Q: The target is a helix-hairpin-helix domain-containing protein from Verrucomicrobiaceae: MIVTGESALYHRQPAEQAGPGRIDINFGSQQELESLPGIGPVLAKAIMAARPFSSVEDLVRVRGVGSTQVEKLRPLIKAGRGRRSVDLR

The starting nanobody, numbered sequentially like the target: QVQLQESGGGLVQAGGSLRLSCAASGTILSIYLSGWYRQAPGKERELVAGINNNGRTVYADSVKGRFTISRDNAKNTVYLQMNSLKPEDTAVYYCAVRLDSSRAKDDSDYYWGQGTQVTVSS

In silico complex, binder last:
């Protein structure tokens, strides 16, 4: 299953609206991190300050990110050799 | 404006070593976060190693103990020392950097190299 992020650009052509791939928690921008469910500007900045991460599970080091949140984020993010859940059928 | 120059790739026999370099030129901003990614044919790109401006490092499990990432902030250069190379390390290696994160709301401070080929023969 492919989970797509949202874009609000009115001039965007539909054929080019393939959803973004999984967001890299190590190198993704603040804007990309903020597109994740439950990740606002404060939490996005906290994630950036705690980089780099060895795994998706390592996000729990960030104050405000618990294991329940990590499980919700897992199909939308990666940290290097993260599991590619959207490629599993 | 800012350019990344990757070097040090090549052909090496299994068990050998290579040292990759990634020099950022064209700015006085320091590197906030840097890393090496690799992509082998038919595979997705994976993070091999990362290092931040405080010296915290991470490694993919497949390279831990064999690869070492380091940086020289005065030269805005990031290195990857690759020891005990195996045929499965064969890939194009890409340097990725983010300069000082005070402006890192988007990709304006994010740079990605063109890649350097590493080929490990058995």
């Amino acid at each position: 299953m492919i989970v797509t992020g949202e874009s609000a650009l009115y001039h965007r052509q539909p054929a080019e609206q393939a959803g973004p791939g999984r967001i890299d928690i190590n190198f993704g921008s603040q804007q990309e991190l903020e597109s994740l469910p439950g990740i606002g500007p404060v939490l996005a900045k906290a994630i950036m300050a705690a980089r780099p991460f060895s795994s998706v599970e390592d996000l729990v080091r960030v104050r405000g990110v618990g294991s329940t949140q990590v499980e919700k984020l897992r199909p939308l993010i990666k940290a290097g050799r993260g599991r590619r859940s959207v490629d599993l059928r | 404006q800012v350019q990344l120059q990757e070097s040090g790739g090549g052909l090496v026999q299994a068990g050998g070593s290579l040292r990759l370099s990634c020099a950022a030129s064209g700015t006085i901003l320091s590197i906030y976060l840097s890393g090496w990614y690799r992509q082998a044919p038919g595979k997705e790109r994976e993070l091999v190693a990362g290092i931040n401006n405080n010296g915290r490092t991470v490694y993919a499990d497949s390279v831990k103990g064999r690869f070492t990432i380091s940086r020289d902030n005065a030269k805005n250069t990031v290195y990857l020392q690759m020891n005990s190379l195996k045929p499965e390390d064969t890939a194009v290696y890409y340097c990725a950097v983010r300069l000082d994160s005070s402006r890192a709301k988007d990709d304006s401070d994010y740079y990605w190299g063109q890649g350097t080929q590493v080929t490990v023969s058995s």

A: All structures and binding effects here are predicted from computer models, not measured.

Q: What is predicted for binding with glycine 35 to tyrosine in CDR1 and asparagine 52 to serine in CDR2?

A: Collapse. No reliable pose emerges. Gly35 grazes target Phe27, while Asn52 hydrogen-bonds to target Arg51's backbone and rests on Pro52. Tyrosine may be too bulky, or serine too short.

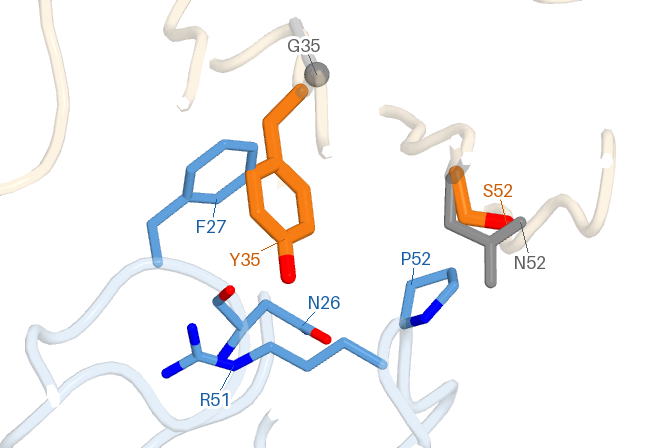
Glycine 35 to tyrosine and asparagine 52 to serine near target Phe27, Arg51 and Pro52, with old side chains gray, new ones orange and target residues blue. Here and below, any dashes link polar atoms that lie close in one sampled model; the discussion ignores those that don't recur across predictions.

Q: Do valine 58 to alanine and tyrosine 59 to glycine in CDR2, with lysine 105 to serine in CDR3, improve predicted binding?

A: Yes, and this becomes the best design so far. The pose shifts, with Ala58 keeping valine's packing against target Pro52, Phe53 and Ser54. Gly59 hydrogen-bonds through its backbone to Ser54, where tyrosine had no steady contact, while position 105 loses its backbone bond to target Gln31. Smaller residues may let CDR2 settle closer, though no swap is isolated.

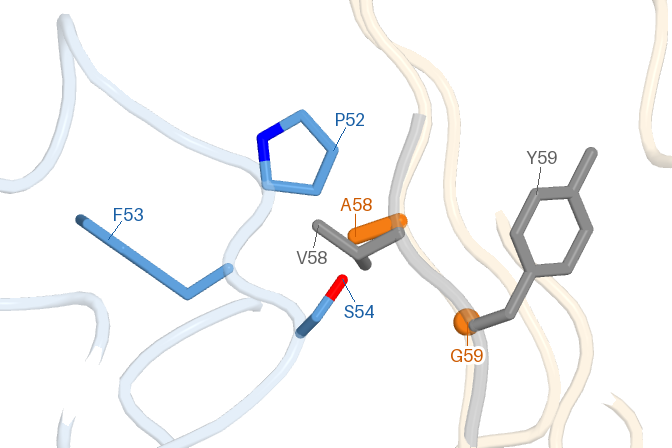
Valine 58 to alanine and tyrosine 59 to glycine beside target Pro52, Phe53 and Ser54.

Q: Say we add leucine 33 to valine in CDR1, with alanine 96 to valine and aspartate 106 to asparagine in CDR3. Predicted gain or loss?

A: A large loss, with no trustworthy pose. Leu33 and Ala96 both pack against target Phe27, and Leu33 also reaches Arg51 and Pro52; Asp106 only brushes target Ser29 and Gln31. Valine may underfill one site and crowd the other.

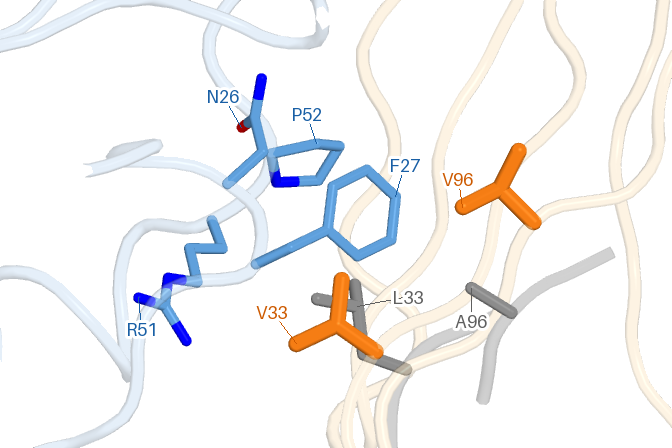
Leucine 33 to valine and alanine 96 to valine around target Phe27, Arg51 and Pro52.

Q: Are arginine 98 to isoleucine and aspartate 106 to serine, both in CDR3, worth pursuing?

A: No, predicted binding is worse. Isoleucine retains packing on target Phe27 but loses arginine's hydrogen bond to that backbone and its contact with Ser29. Position 106 loses its faint contacts. In the shifted pose, binder Tyr32 gains packing on target Arg51 and binder Tyr110 bonds to target Gly28's backbone, apparently without compensating.

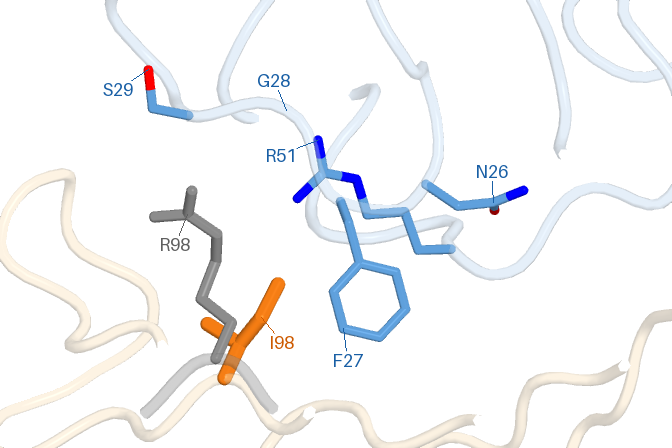
Arginine 98 to isoleucine near target Phe27, Ser29 and Arg51.

Q: Is binding lost with tyrosine 32 to lysine in CDR1, arginine 56 to tyrosine in CDR2 and arginine 98 to lysine?

A: Yes, it is predicted to fall sharply, and the pose is uncertain. Tyr32 packs against target Met48 and bonds to its backbone, while Arg56 lies on target Pro52. Lysine may reproduce neither Tyr32's ring contact nor Arg98's hydrogen-bond geometry.

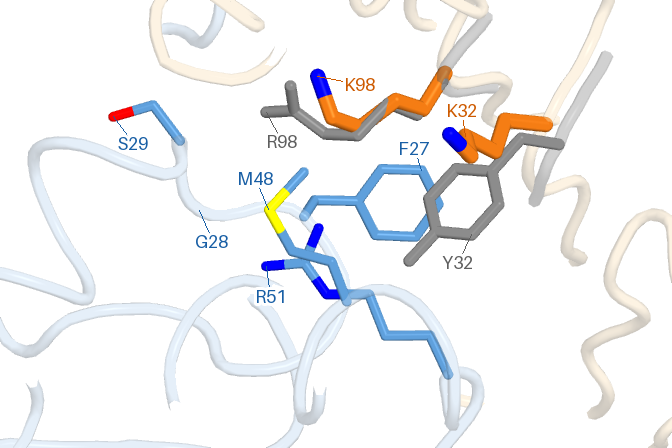
Tyrosine 32 to lysine and arginine 98 to lysine near target Phe27, Met48 and Arg51.

Q: What verdict describes predicted binding with serine 34 to tryptophan in CDR1, arginine 98 to serine and aspartate 106 to asparagine?

A: Plummeting. Trp34, like serine, merely skims target Phe27, and Asn106 only grazes target Gln31. Ser98 still packs on Phe27, but the pose moves, and the hydrogen bonds from binder positions 98 and 32 both vanish, plausibly explaining the drop.

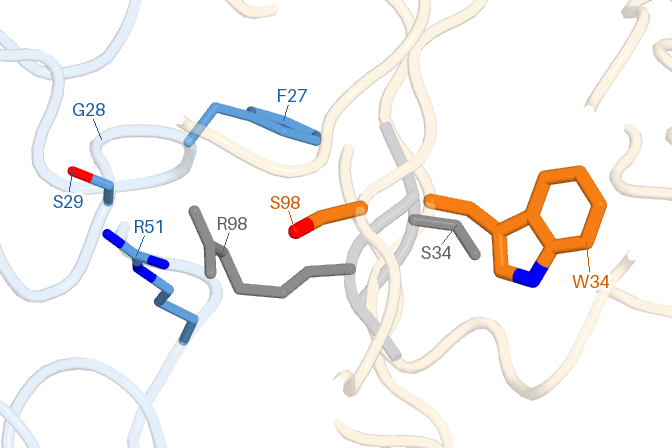
Serine 34 to tryptophan and arginine 98 to serine around target Phe27.

Q: Do tyrosine 32 to glutamate and serine 34 to valine make a better binder?

A: No, a far worse one is predicted, without a dependable pose. Glutamate cannot donate Tyr32's hydrogen bond to target Met48's backbone, which may matter more than Ser34's marginal contact with target Phe27.

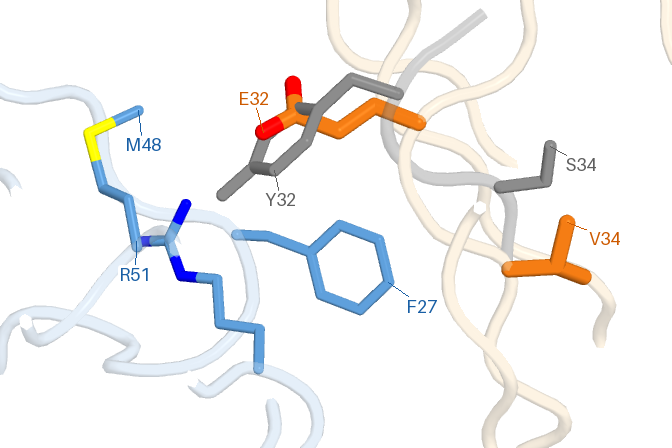
Tyrosine 32 to glutamate and serine 34 to valine near target Phe27 and Met48.

Q: Suppose we make glycine 59 to tyrosine and arginine 98 to glycine. Gain, loss or no change?

A: A heavy predicted loss, with no clear pose. Restoring tyrosine may cost the bond to target Ser54, but the starting design accommodates it, so removing the side chain that grips target Phe27 seems the likelier cause.

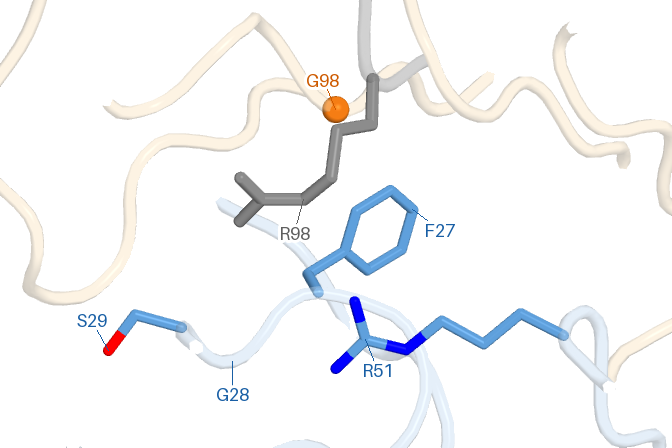
Arginine 98 to glycine beside target Phe27 and Ser29.

Q: Is a design with alanine 58 to phenylalanine and, in CDR3, tyrosine 111 to phenylalanine worth pursuing?

A: No, it is expected to bind much worse, and no convincing pose appears. Tyr111 hardly contacts target Tyr10, whereas Ala58 nestles against target Pro52, Phe53 and Ser54, where a ring probably lacks room.

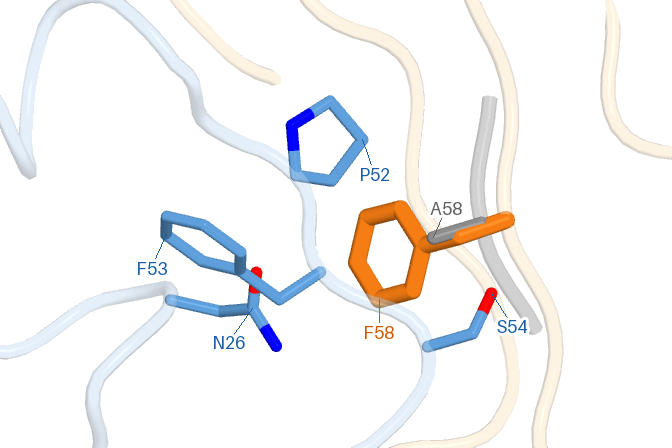
Alanine 58 to phenylalanine beside target Pro52, Phe53 and Ser54.

Q: Is binding lost with tyrosine 32 to tryptophan, serine 34 to glutamate and alanine 96 to serine?

A: Yes, predicted binding drops steeply, leaving no credible pose. Tryptophan lacks tyrosine's hydroxyl for bonding to target Met48. The other swaps put charge and polarity beside target Phe27's hydrophobic ring, which may also hurt.

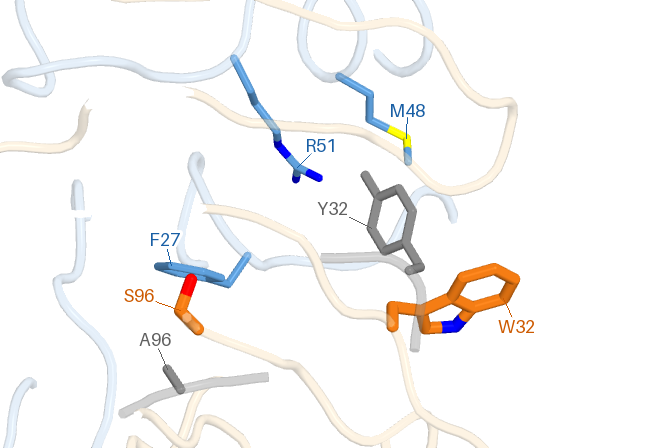
Tyrosine 32 to tryptophan and alanine 96 to serine near target Phe27 and Met48.

Q: What is the predicted consequence of glycine 50 to methionine in CDR2 and arginine 98 to glutamate?

A: Breakdown. The pose is unresolved. Gly50 just brushes target Pro52, and methionine may crowd it. Glutamate would remove the like-charge pairing with target Arg51, but cannot donate Arg98's hydrogen bond to target Phe27.

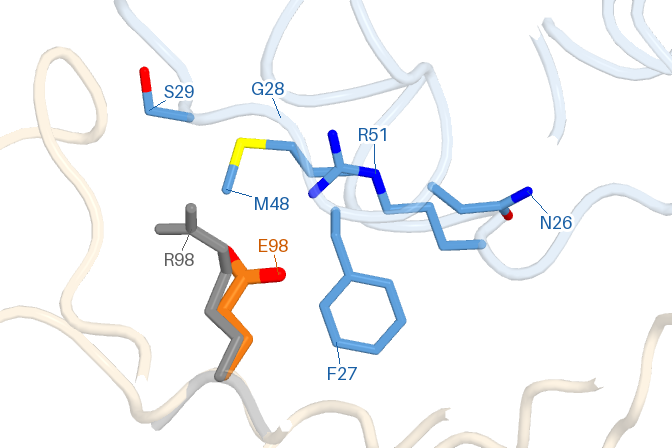
Arginine 98 to glutamate near target Phe27 and Arg51.

Q: Do serine 34 to alanine and, in CDR3, tyrosine 110 to alanine make a better binder?

A: Yes, by prediction, and this is now the best design so far. The pose shifts. Ala34 skims target Phe27 as serine did, position 110 goes from packing on that ring to grazing it, and binder Tyr32 loses its packing on target Met48. These contacts don't explain the gain.

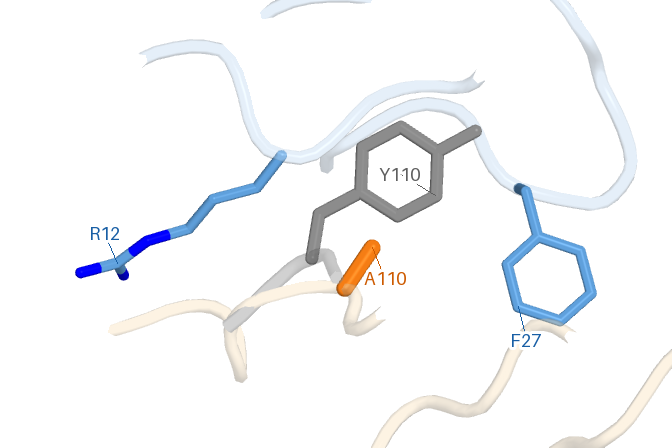
Tyrosine 110 to alanine near target Arg12 and Phe27.

Q: Say we add arginine 98 to isoleucine, serine 101 to threonine and alanine 104 to serine, all in CDR3. Gain or loss?

A: A large predicted loss. Positions 101 and 104 have no steady target contact before or after. In the altered pose, Ile98 packs on target Phe27 without arginine's hydrogen bond, again suggesting that packing alone is insufficient.

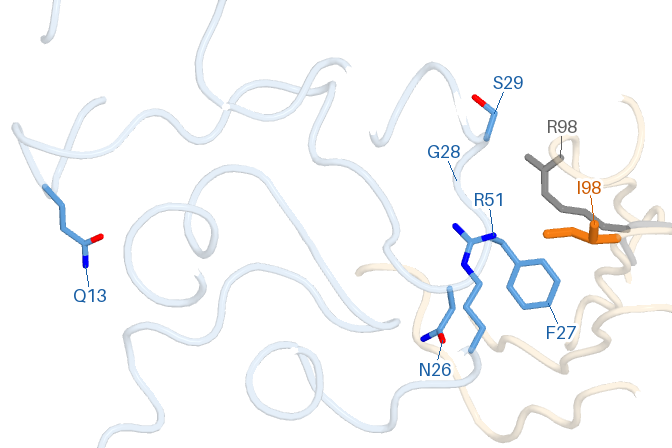
Arginine 98 to isoleucine beside target Phe27 and Arg51.

Q: Are isoleucine 28 to threonine in CDR1 and arginine 103 to serine in CDR3 worth pursuing?

A: No, modelled binding is far worse. The pose moves, but neither position holds a steady contact in either design, so contacts leave this unexplained.

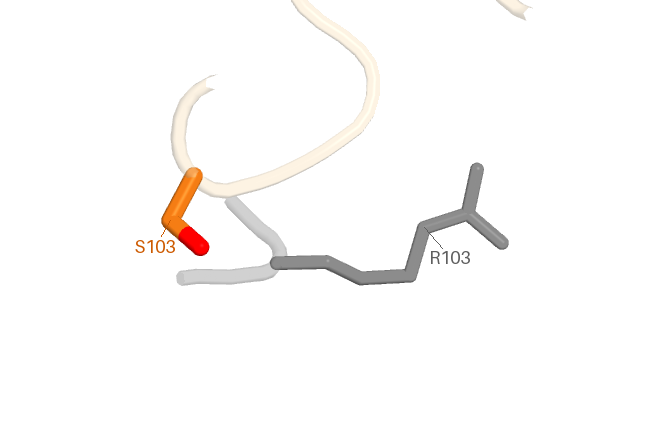
Arginine 103 to serine, with no target residue close enough to draw.

Q: Is binding lost with leucine 33 to glutamate, isoleucine 51 to leucine in CDR2 and aspartate 107 to glutamate in CDR3?

A: Yes, severely in the prediction, with no reliable pose. Glutamate may suit Leu33's site against target Phe27 and Pro52 poorly. Ile51 only grazes Pro52, but Asp107 packs on target Ser29 and Gln30 and bonds to Gln30's backbone, a fit that extra length could disturb.

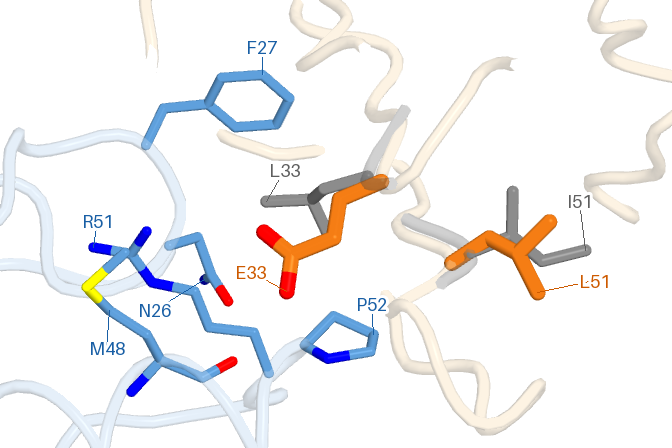
Leucine 33 to glutamate and isoleucine 51 to leucine near target Phe27, Arg51 and Pro52.

Q: Which word sums up predicted binding with arginine 56 to aspartate and arginine 98 to methionine?

A: Collapse. No pose is well supported. Arg56 packs against target Pro52 and Arg61 despite sharing the latter's charge, and aspartate may be too short to do so. Methionine cannot supply Arg98's hydrogen bond to target Phe27.

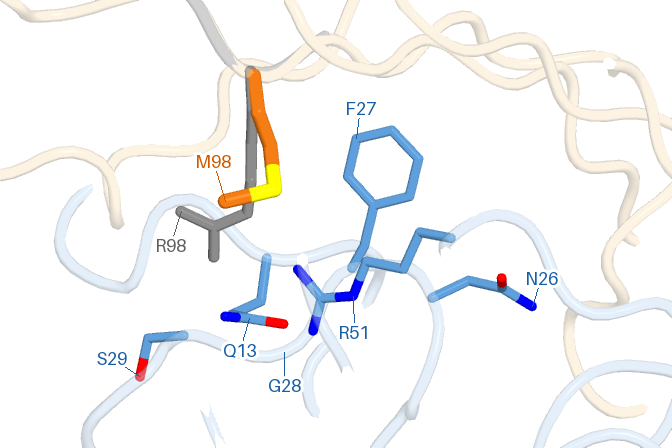
Arginine 98 to methionine near target Phe27 and Arg51.

Q: Do asparagine 52 to valine, alanine 58 to tyrosine and aspartate 107 to tyrosine improve binding?

A: No, it is predicted to be much worse, with the pose in doubt. Valine cannot form Asn52's side-chain bond to target Arg51. The tyrosines may crowd the sites by target Phe53 and Gln30.

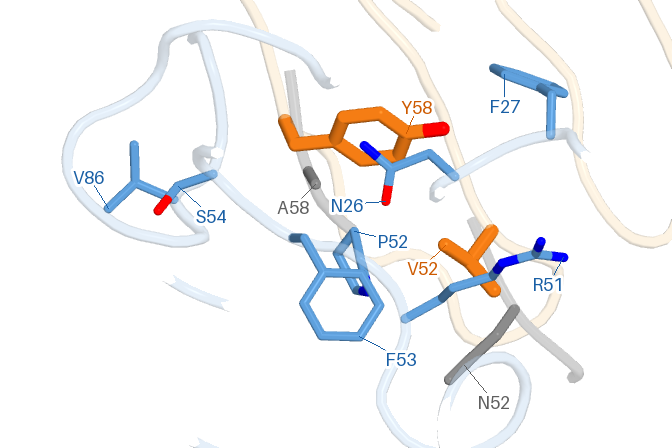
Asparagine 52 to valine and alanine 58 to tyrosine near target Arg51, Pro52, Phe53 and Ser54.

Q: Which design is best overall?

A: The one carrying Ala34, Ala58, Gly59, Ser105 and Ala110. It is predicted to bind far better than the start, with moderate confidence in its interface.

Its sequence is: QVQLQESGGGLVQAGGSLRLSCAASGTILSIYLAGWYRQAPGKERELVAGINNNGRTAGADSVKGRFTISRDNAKNTVYLQMNSLKPEDTAVYYCAVRLDSSRASDDSDAYWGQGTQVTVSS

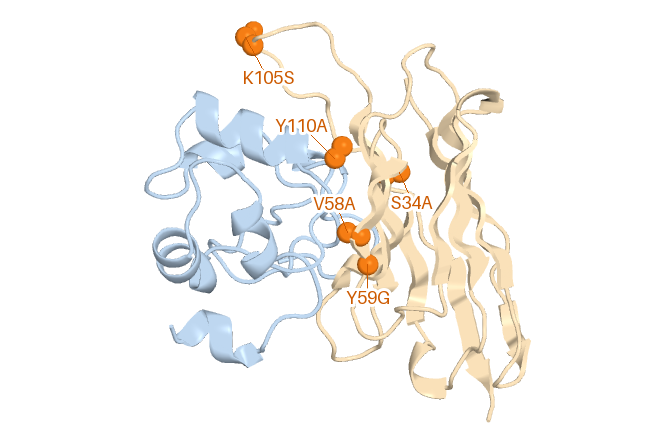
The final complex, with the target pale blue, the binder pale orange and changed side chains as orange spheres.

Q: What does this target want from a binder?

A: The predictions favor surrounding target Phe27 with binder Leu33, Tyr37, Ala96 and Arg98, and covering target Pro52 with Leu33, Asn52, Arg56 and Ala58. They favor polar partners for the target's backbone: Tyr32 for Met48, Asn52 for Arg51, Arg98 for Phe27 and Asp107 for Gln30. In the framework, Tyr37 bonds to target Asp24, Leu47 packs on target Asn26, and Glu44 forms salt bridges with target Arg22 and Arg84.

Small residues are favored at binder positions 34, 58, 59 and 110, with Gly59's backbone bonding to target Ser54. Since swaps always come in groups, single-position lessons are inferences. The predictions argue against rings at 58, new negative charge beside Phe27, and replacing Tyr32, Asn52 or Arg98, even though Arg98 sits near a like charge.